Nanobody variants against a phosphoglycolate phosphatase

An arginine, set in a loop just ahead of a leucine-rich helical stretch, is a distinctive feature of this site on the phosphoglycolate phosphatase from Gemmataceae. All structures and outcomes here come from computation, and no affinity has been measured.

Target sequence: MPMSPVRAVFFDLGNTLVVSADRSWVPGAKAALADLRSRNLRLGVISNTGGRTREQLNPLLPADFDWAVFAPSLVILSGEVGYEKPSPEIFRRATDSSGVPAGECLFCTEDLIDTLVAQRVGMAAARVQPPPHADIGELVAALAAAGVLPQARPPEGTCPSGRA

Starting nanobody: QVQLQESGGGLVQAGGSLRLSCAASGSTSSINSMGWYRQAPGKQRELVAHSFRGGSTKYADSVKGRFTISRDNAKNTVYLQMNSLKPEDTAVYYCNAQVGRGSDFGPDYWGQGTQVTVSS

Structure prediction before any mutation:
């Protein structure tokens, strides 16, 4: 069966979008999030946060990190929902919040066990290498080439904003 | 569970040196990073230095070039060598350990703190 493009993409935070050790972006992560926003899909987060809420996590993130990149209901933090990876419940919470079938949700992370559990609850999963080798731009390019992502809109034709 | 025990604090003249130690016990194989924070009276606790399992280190700008963090993995101990001490370095210094997987913002464990006082 040719796979339909996914309608929601969830990222792990630590060592996937953000280098936990120094609060910098993983290479390519900012540009990849901007690309993904142009593709008519929803972005989310599934992250273990050591009991921290979203606000308590802010000091551990890059200074220009913007939660508004993600759909508010798709930011799933263990310190807010009370479950953590690799429990299947945090992944079910994410897919339930997405409003689409689990098979149309993708989870991107560096952690192999988390990819396996996400798949067990019905999500697609993609693994990225941890820092310093992580490159989220390469991941997104590979997913696009495999038909996993919806088409991006060309930037040249979007004079009035069109980042839809 | 991780327990942390600091030592090495004390009173020192400006320009002097101290070496802090922090020994970890308990479930130490789960430790992802260890480091030092400090808190002066009336101020918020701030990062001083962190050492990660892979050898990367991070320092606050105010201590770069003067402080060096090091780690002895066989002893599960982290050290902070503090040189060229200034009165503004006066604070309670807390050891911190973060546990969890590399992808986590894992829970923190803290020591009881050790006082460092730098007189002019």
């Amino acid at each position: 069966m040719p796979m339909s493009p996914v309608r929601a993409v969830f990222f792990d935070l630590g060592n996937t979008l953000v280098v936990s050790a120094d609060r910098s972006w993983v290479p390519g992560a900012k540009a990849a999030l901007a690309d993904l926003r142009s593709r008519n899909l929803r972005l989310g987060v599934i992250s273990n946060t050591g009991g921290r809420t979203r606000e308590q996590l802010n000091p551990l993130l890059p200074a220009d990190f913007d939660w508004a990149v993600f759909a508010p209901s798709l930011v799933i933090l263990s310190g807010e929902v009370g479950y953590e990876k690799p429990s299947p419940e945090i992944f079910r919470r994410a897919t339930d919040s997405s409003g689409v079938p689990a098979g149309e949700c993708l989870f991107c992370t560096e952690d192999l066990i988390d990819t396996l559990v996400a798949q067990r609850v019905g999500m697609a999963a993609a693994r990225v290498q941890p820092p310093p080798h992580a490159d989220i731009g390469e991941l997104v390019a590979a997913l696009a080439a495999a038909g996993v992502l919806p088409q991006a809109r060309p930037p040249e034709g979007t004079c009035p904003s069109g980042r839809a | 569970q991780v327990q942390l025990q600091e030592s090495g604090g004390g009173l020192v003249q400006a320009g002097g040196s101290l070496r802090l130690s922090c020994a970890a016990s308990g479930s130490t194989s789960s430790i992802n990073s260890m480091g030092w924070y400090r808190q002066a009276p009336g101020k918020q606790r701030e990062l001083v230095a962190h050492s990660f399992r892979g050898g990367s280190t991070k320092y606050a700008d105010s201590v770069k070039g003067r402080f060096t963090i090091s780690r002895d993995n066989a002893k599960n101990t982290v050290y902070l060598q503090m040189n060229s001490l200034k009165p503004e370095d006066t604070a309670v210094y807390y050891c911190n350990a973060q546990v969890g997987r590399g992808s986590d913002f894992g829970p923190d464990y803290w020591g009881q703190g050790t006082q460092v006082t730098v007189s002019s």

Residues are numbered sequentially along each chain, without an antibody scheme. Every change is in the binder, and each variant is built on and compared with the current lead. The first lead is the starting nanobody, whose position on the target is uncertain.

What p.Arg101Gln + p.Ser103Asn + p.Phe105Asn does in the prediction is reduce binding. These CDR3 changes replace a charge, a hydroxyl and an aromatic ring with neutral amides. Neither design docks reliably, so contacts cannot explain the decline.

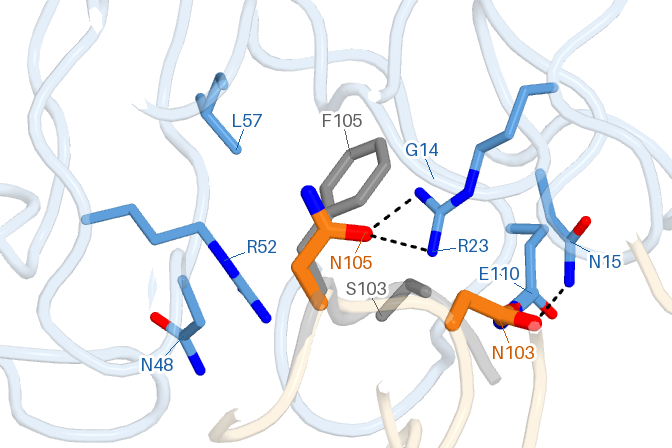
p.Ser103Asn + p.Phe105Asn near target Asn15, Asn48 and Glu110, with old side chains gray, new ones orange and target residues blue. Dashes in these pictures mark polar contacts in a single prediction; a bond that most other predictions lack is treated as absent in the text.

With p.Arg101Tyr + p.Gly106Asp + p.Asp108Tyr, the binder is predicted to bind less tightly. CDR3 gains two aromatic rings and loses a flexible glycine, but its placement stays uncertain and no single change can be blamed.

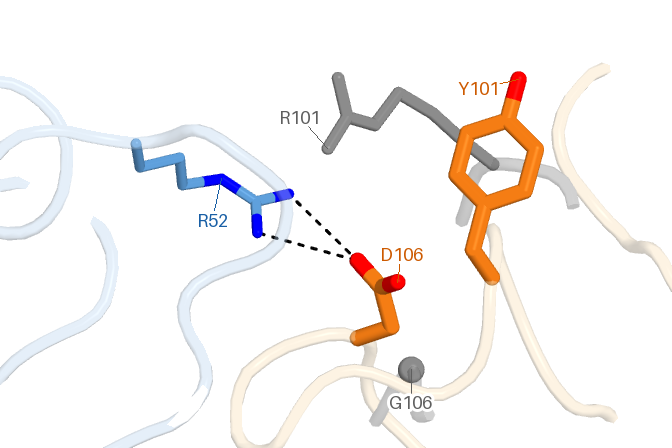
p.Arg101Tyr + p.Gly106Asp with target Arg52, the old binder overlaid on the new pose.

The computed outcome for p.Phe105His, against the current lead, is a loss. A smaller, more polar ring in CDR3 still yields no dependable interface to interpret.

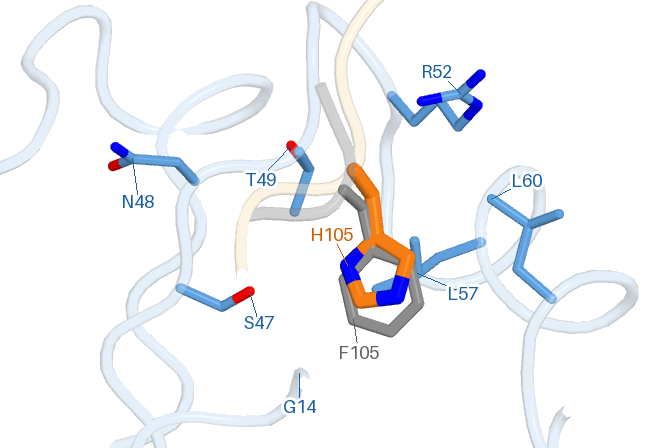
p.Phe105His with target Gly14, Thr49, Leu57 and Leu60.

p.Phe105Trp appears to improve predicted binding and becomes the current lead. Where phenylalanine gave no settled arrangement, the binder's Trp105 rests against target Leu13, Gly14, Ser20, Thr49, Leu57, Leu60 and Leu61. Its backbone also hydrogen bonds to the backbones of target Asn48 and Gly50. The larger indole probably fills this leucine-lined pocket well enough to anchor CDR3.

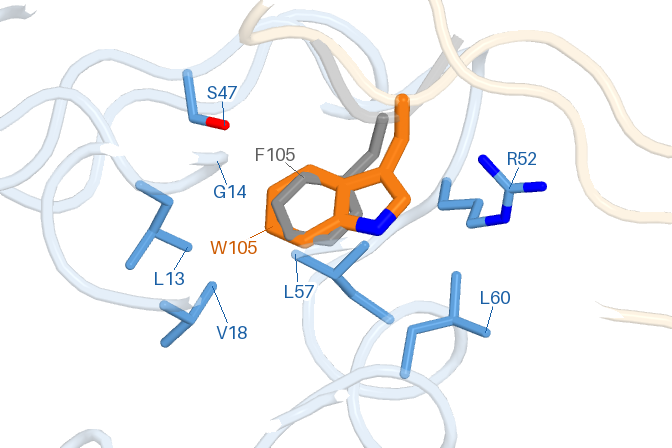
p.Phe105Trp with target Leu13, Val18, Leu57 and Leu60.

Carrying p.Gly106Asp, the nanobody is expected to be a far weaker binder than the current lead. Gly106, next to the tryptophan, makes a backbone hydrogen bond to target Arg52, and with aspartate the pose becomes uncertain. An acid might seem suited to a nearby arginine, but the loop may need glycine's flexibility or small size here.

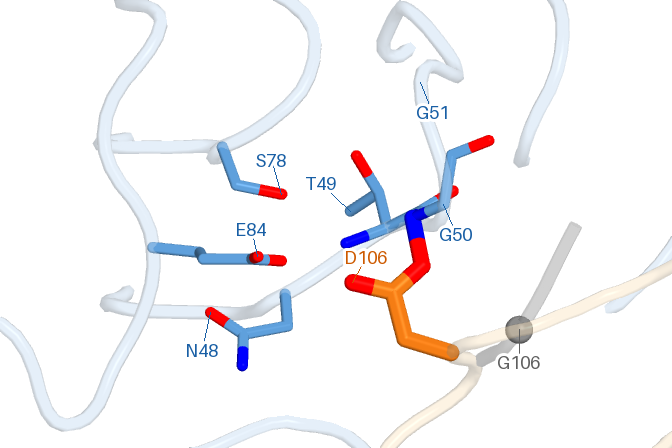
p.Gly106Asp with target Asn48, Thr49, Gly50 and Glu84.

The predicted binding call for p.Gln98His is a loss. Gln98 in CDR3 lies against target Leu60, whereas the histidine variant cannot be placed reliably. A rigid ring may fit less easily than the flexible glutamine.

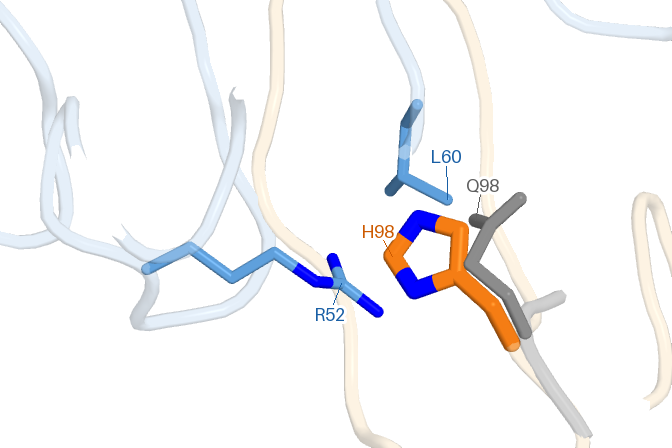
p.Gln98His with target Arg52 and Leu60, overlaid on the earlier pose.

In the model, p.Ser103Asn leaves binding about as it was, and the current lead stays. The binder's Ser103 hydrogen bonds to target Asp12 and Glu110, engaging the latter through a backbone bond too. Asparagine still touches and bonds to Glu110 but gives up the other two bonds, which suggests that they are dispensable.

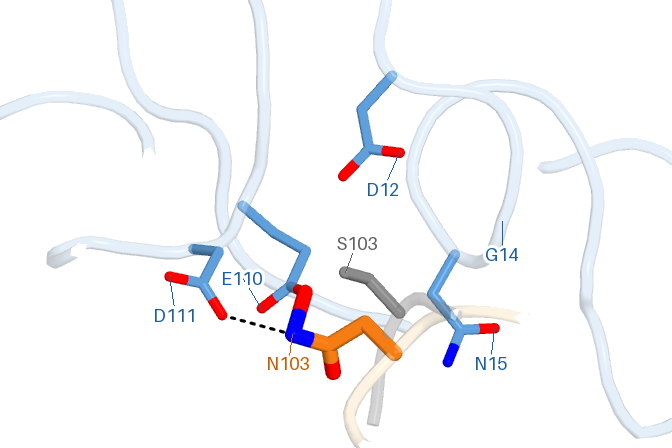
p.Ser103Asn with target Asp12, Asn15 and Glu110.

With p.Pro107Ser, the binder is predicted to bind far less tightly. Pro107 only grazes target Gly50 and Arg52, yet serine leaves the complex without a dependable pose. Such light contacts do not explain so large a loss. Proline may instead hold CDR3 in shape by restricting its backbone.

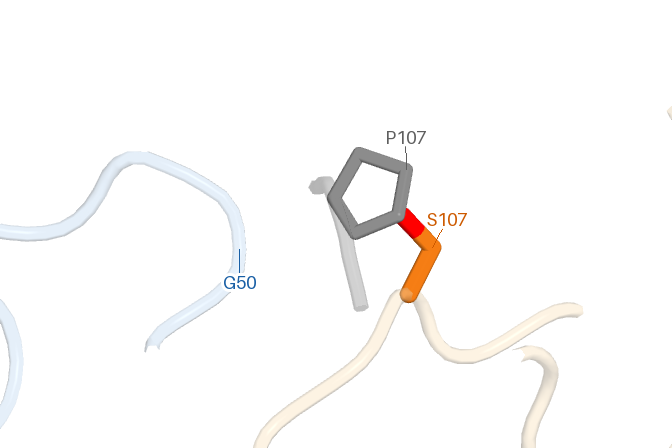
p.Pro107Ser with target Gly50.

Against the current lead, the modelled outcome for p.Asp108Glu is a loss. Asp108 in CDR3 forms a salt bridge with target Arg52. Glutamate keeps the charge but adds a methylene, and the docking becomes uncertain, so reach probably matters as well as charge.

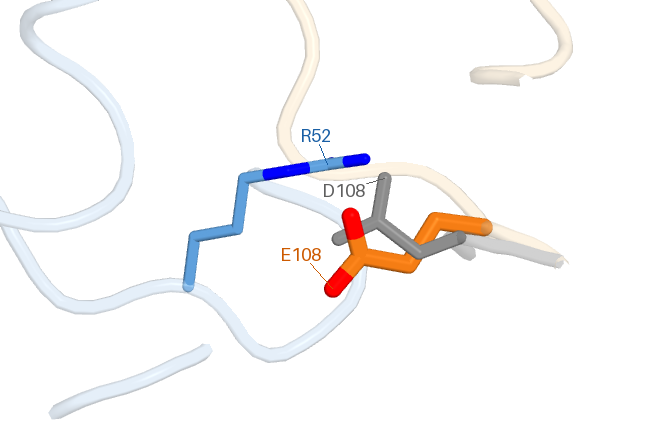
p.Asp108Glu with target Arg52, overlaid on the earlier pose.

p.Ser103Gln appears to have little effect on predicted binding and is not retained. Glutamine stays against target Glu110 but trades serine's hydrogen bonds with Asp12 and Glu110 for bonds with target Asn15. The binder's Trp105 also loses its backbone bond to target Asn48. This polar patch seems to offer alternative partners to side chains of different lengths.

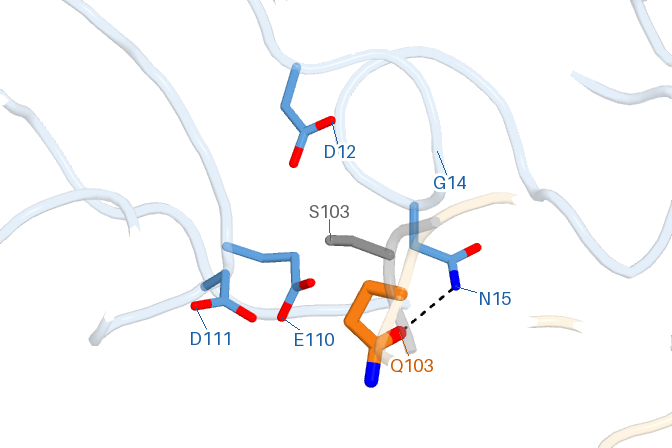
p.Ser103Gln with target Asp12, Asn15 and Glu110.

Carrying p.Gly54Asn, the nanobody is predicted to be a weaker binder. Gly54 in CDR2 pairs with target Ala21 through a backbone-to-backbone hydrogen bond, while the asparagine variant has no reliable placement. A side chain may crowd this close approach or alter the turn.

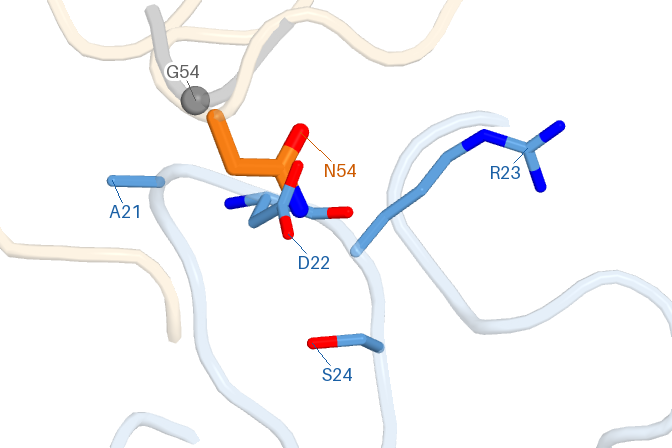
p.Gly54Asn with target Ala21, Asp22 and Arg23, overlaid on the earlier pose.

The computed call for p.Trp105Tyr is a loss. The tryptophan's pocket contacts and backbone bonds give way to an uncertain pose. Since phenylalanine and histidine also fall short, aromatic character alone seems insufficient, and the pocket probably favors the broad double ring.

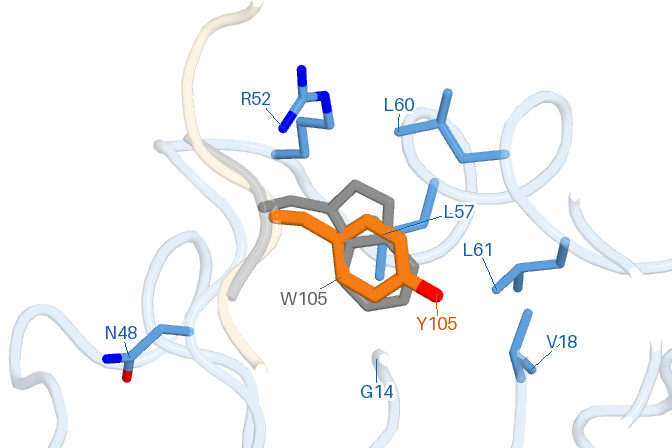
p.Trp105Tyr with target Val18, Leu57, Leu60 and Leu61.

What p.Gly102Ser does is lower predicted binding. Gly102 in CDR3 makes a backbone hydrogen bond to target Asn15, and the serine variant does not dock convincingly. Even a small side chain may disturb the local backbone shape.

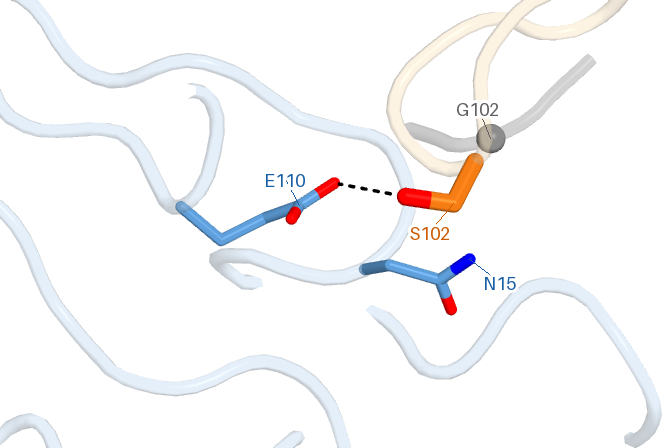
p.Gly102Ser with target Asn15 and Glu110.

With p.Gly55Tyr, the modelled binder holds the target less tightly. Gly55 in CDR2 merely brushes target Asp22, and tyrosine leaves the arrangement in doubt. The contacts give no clear reason, though the ring may be too bulky for this turn.

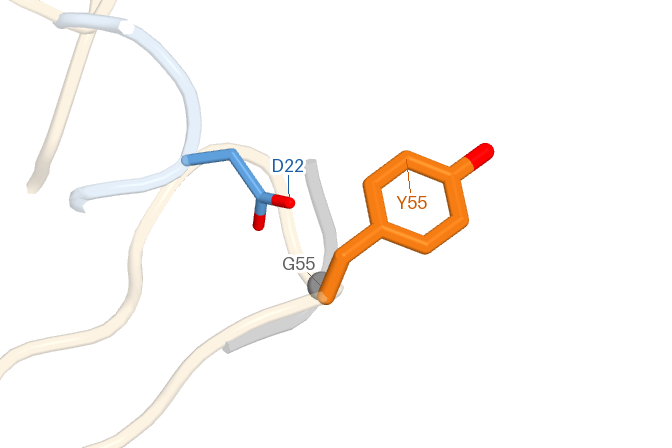
p.Gly55Tyr with target Asp22, overlaid on the earlier pose.

The predicted outcome for p.Lys58Asn is a large gain, making this variant the current lead. Lys58 in CDR2 lies against target Pro59 and Arg23, bringing two positive charges together. Asparagine loses the proline contact but stays against Arg23 without that repulsion. The binder's Gly55 and Ser56 gain, respectively, a backbone hydrogen bond and a contact with target Asp22, and its Asn32 meets target Ser20. Removing the charge probably lets CDR2 settle more closely.

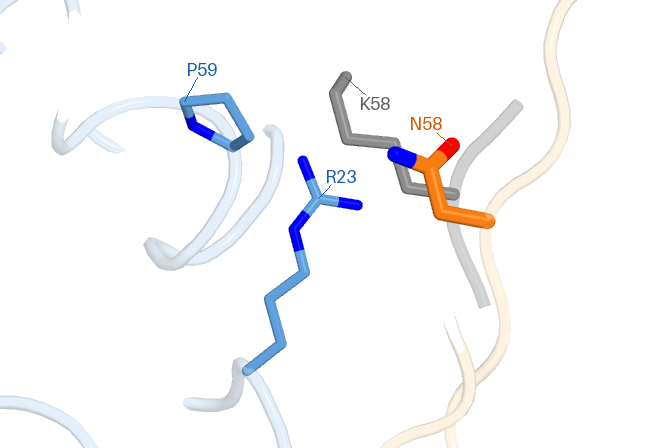
p.Lys58Asn with target Arg23 and Pro59.

p.Ser33Val + p.Arg53Ser + p.Asp104Asn appears to improve computed binding, and all three changes enter the current lead. In CDR1, valine only skims target Leu60, as serine did. In CDR2, Ser53 keeps just a light contact with target Ala21, losing the packing and backbone bond that arginine had. In CDR3, Asn104 preserves the contact and hydrogen bond with target Asn48 while removing a negative charge near target Asp114. The binder's Asn58 and Gln98 also gain hydrogen bonds to target Arg23 and Arg52, respectively. Relief of repulsion is a plausible contributor, but no variant separates the three changes.

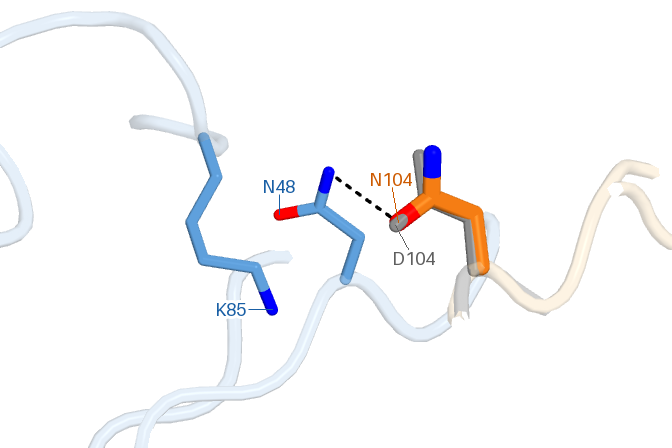
p.Asp104Asn with target Asn48 and Lys85.

Carrying p.Phe52Leu, the nanobody is expected to be a far weaker binder than the current lead. Phe52 in CDR2 spans target Ala21, Asp22, Arg23 and Leu60, and leucine reaches all but Leu60. The binder's Asn32 also loses contact with target Ala21, and its Ser56 loses hydrogen bonds to target Asp22. The ring probably bridges the target's loop and helix while supporting neighboring contacts.

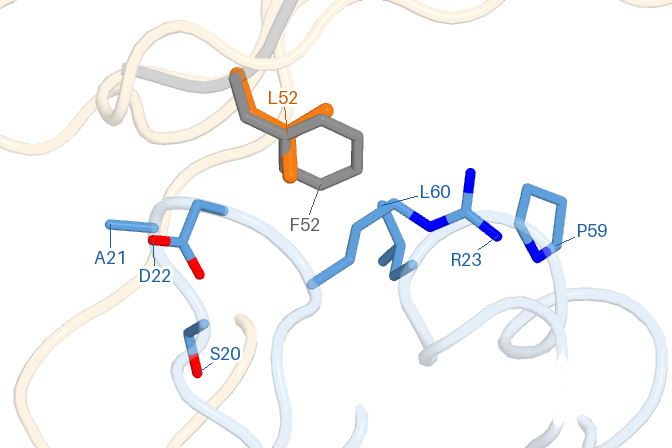
p.Phe52Leu with target Ala21, Asp22, Arg23 and Leu60.

The best design overall carries p.Ser33Val + p.Arg53Ser + p.Lys58Asn + p.Asp104Asn + p.Phe105Trp. It is predicted to bind far better than the starting nanobody, with a confidently modelled interface.

Final nanobody: QVQLQESGGGLVQAGGSLRLSCAASGSTSSINVMGWYRQAPGKQRELVAHSFSGGSTNYADSVKGRFTISRDNAKNTVYLQMNSLKPEDTAVYYCNAQVGRGSNWGPDYWGQGTQVTVSS

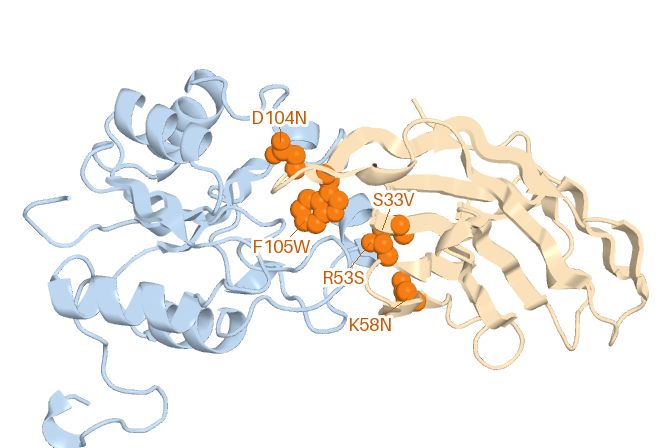
The whole final complex, with the target pale blue, the binder pale orange and side chains that differ from the start as orange spheres.

For this target, the predictions favor two aromatic anchors on the binder: Trp105 in the pocket lined by target Leu13, Val18, Leu57 and Leu61, and Phe52 between the target's Ala21–Arg23 loop and Leu60. They favor meeting target Arg52 with the short acid Asp108 and the flexible amide Gln98, and facing target Arg23 with neutral Asn58. Neutral Asn104 near target Asp114 is also favored, though only as part of a combined change. Binder position 103 accepts serine, asparagine or glutamine.

The predictions also favor keeping the binder's glycines at 54, 55, 102 and 106 and its proline at 107, probably for the loop shapes that allow backbone hydrogen bonding. They argue against smaller side chains at either anchor, a longer acid at 108, added bulk at those glycines and a positive charge beside target Arg23.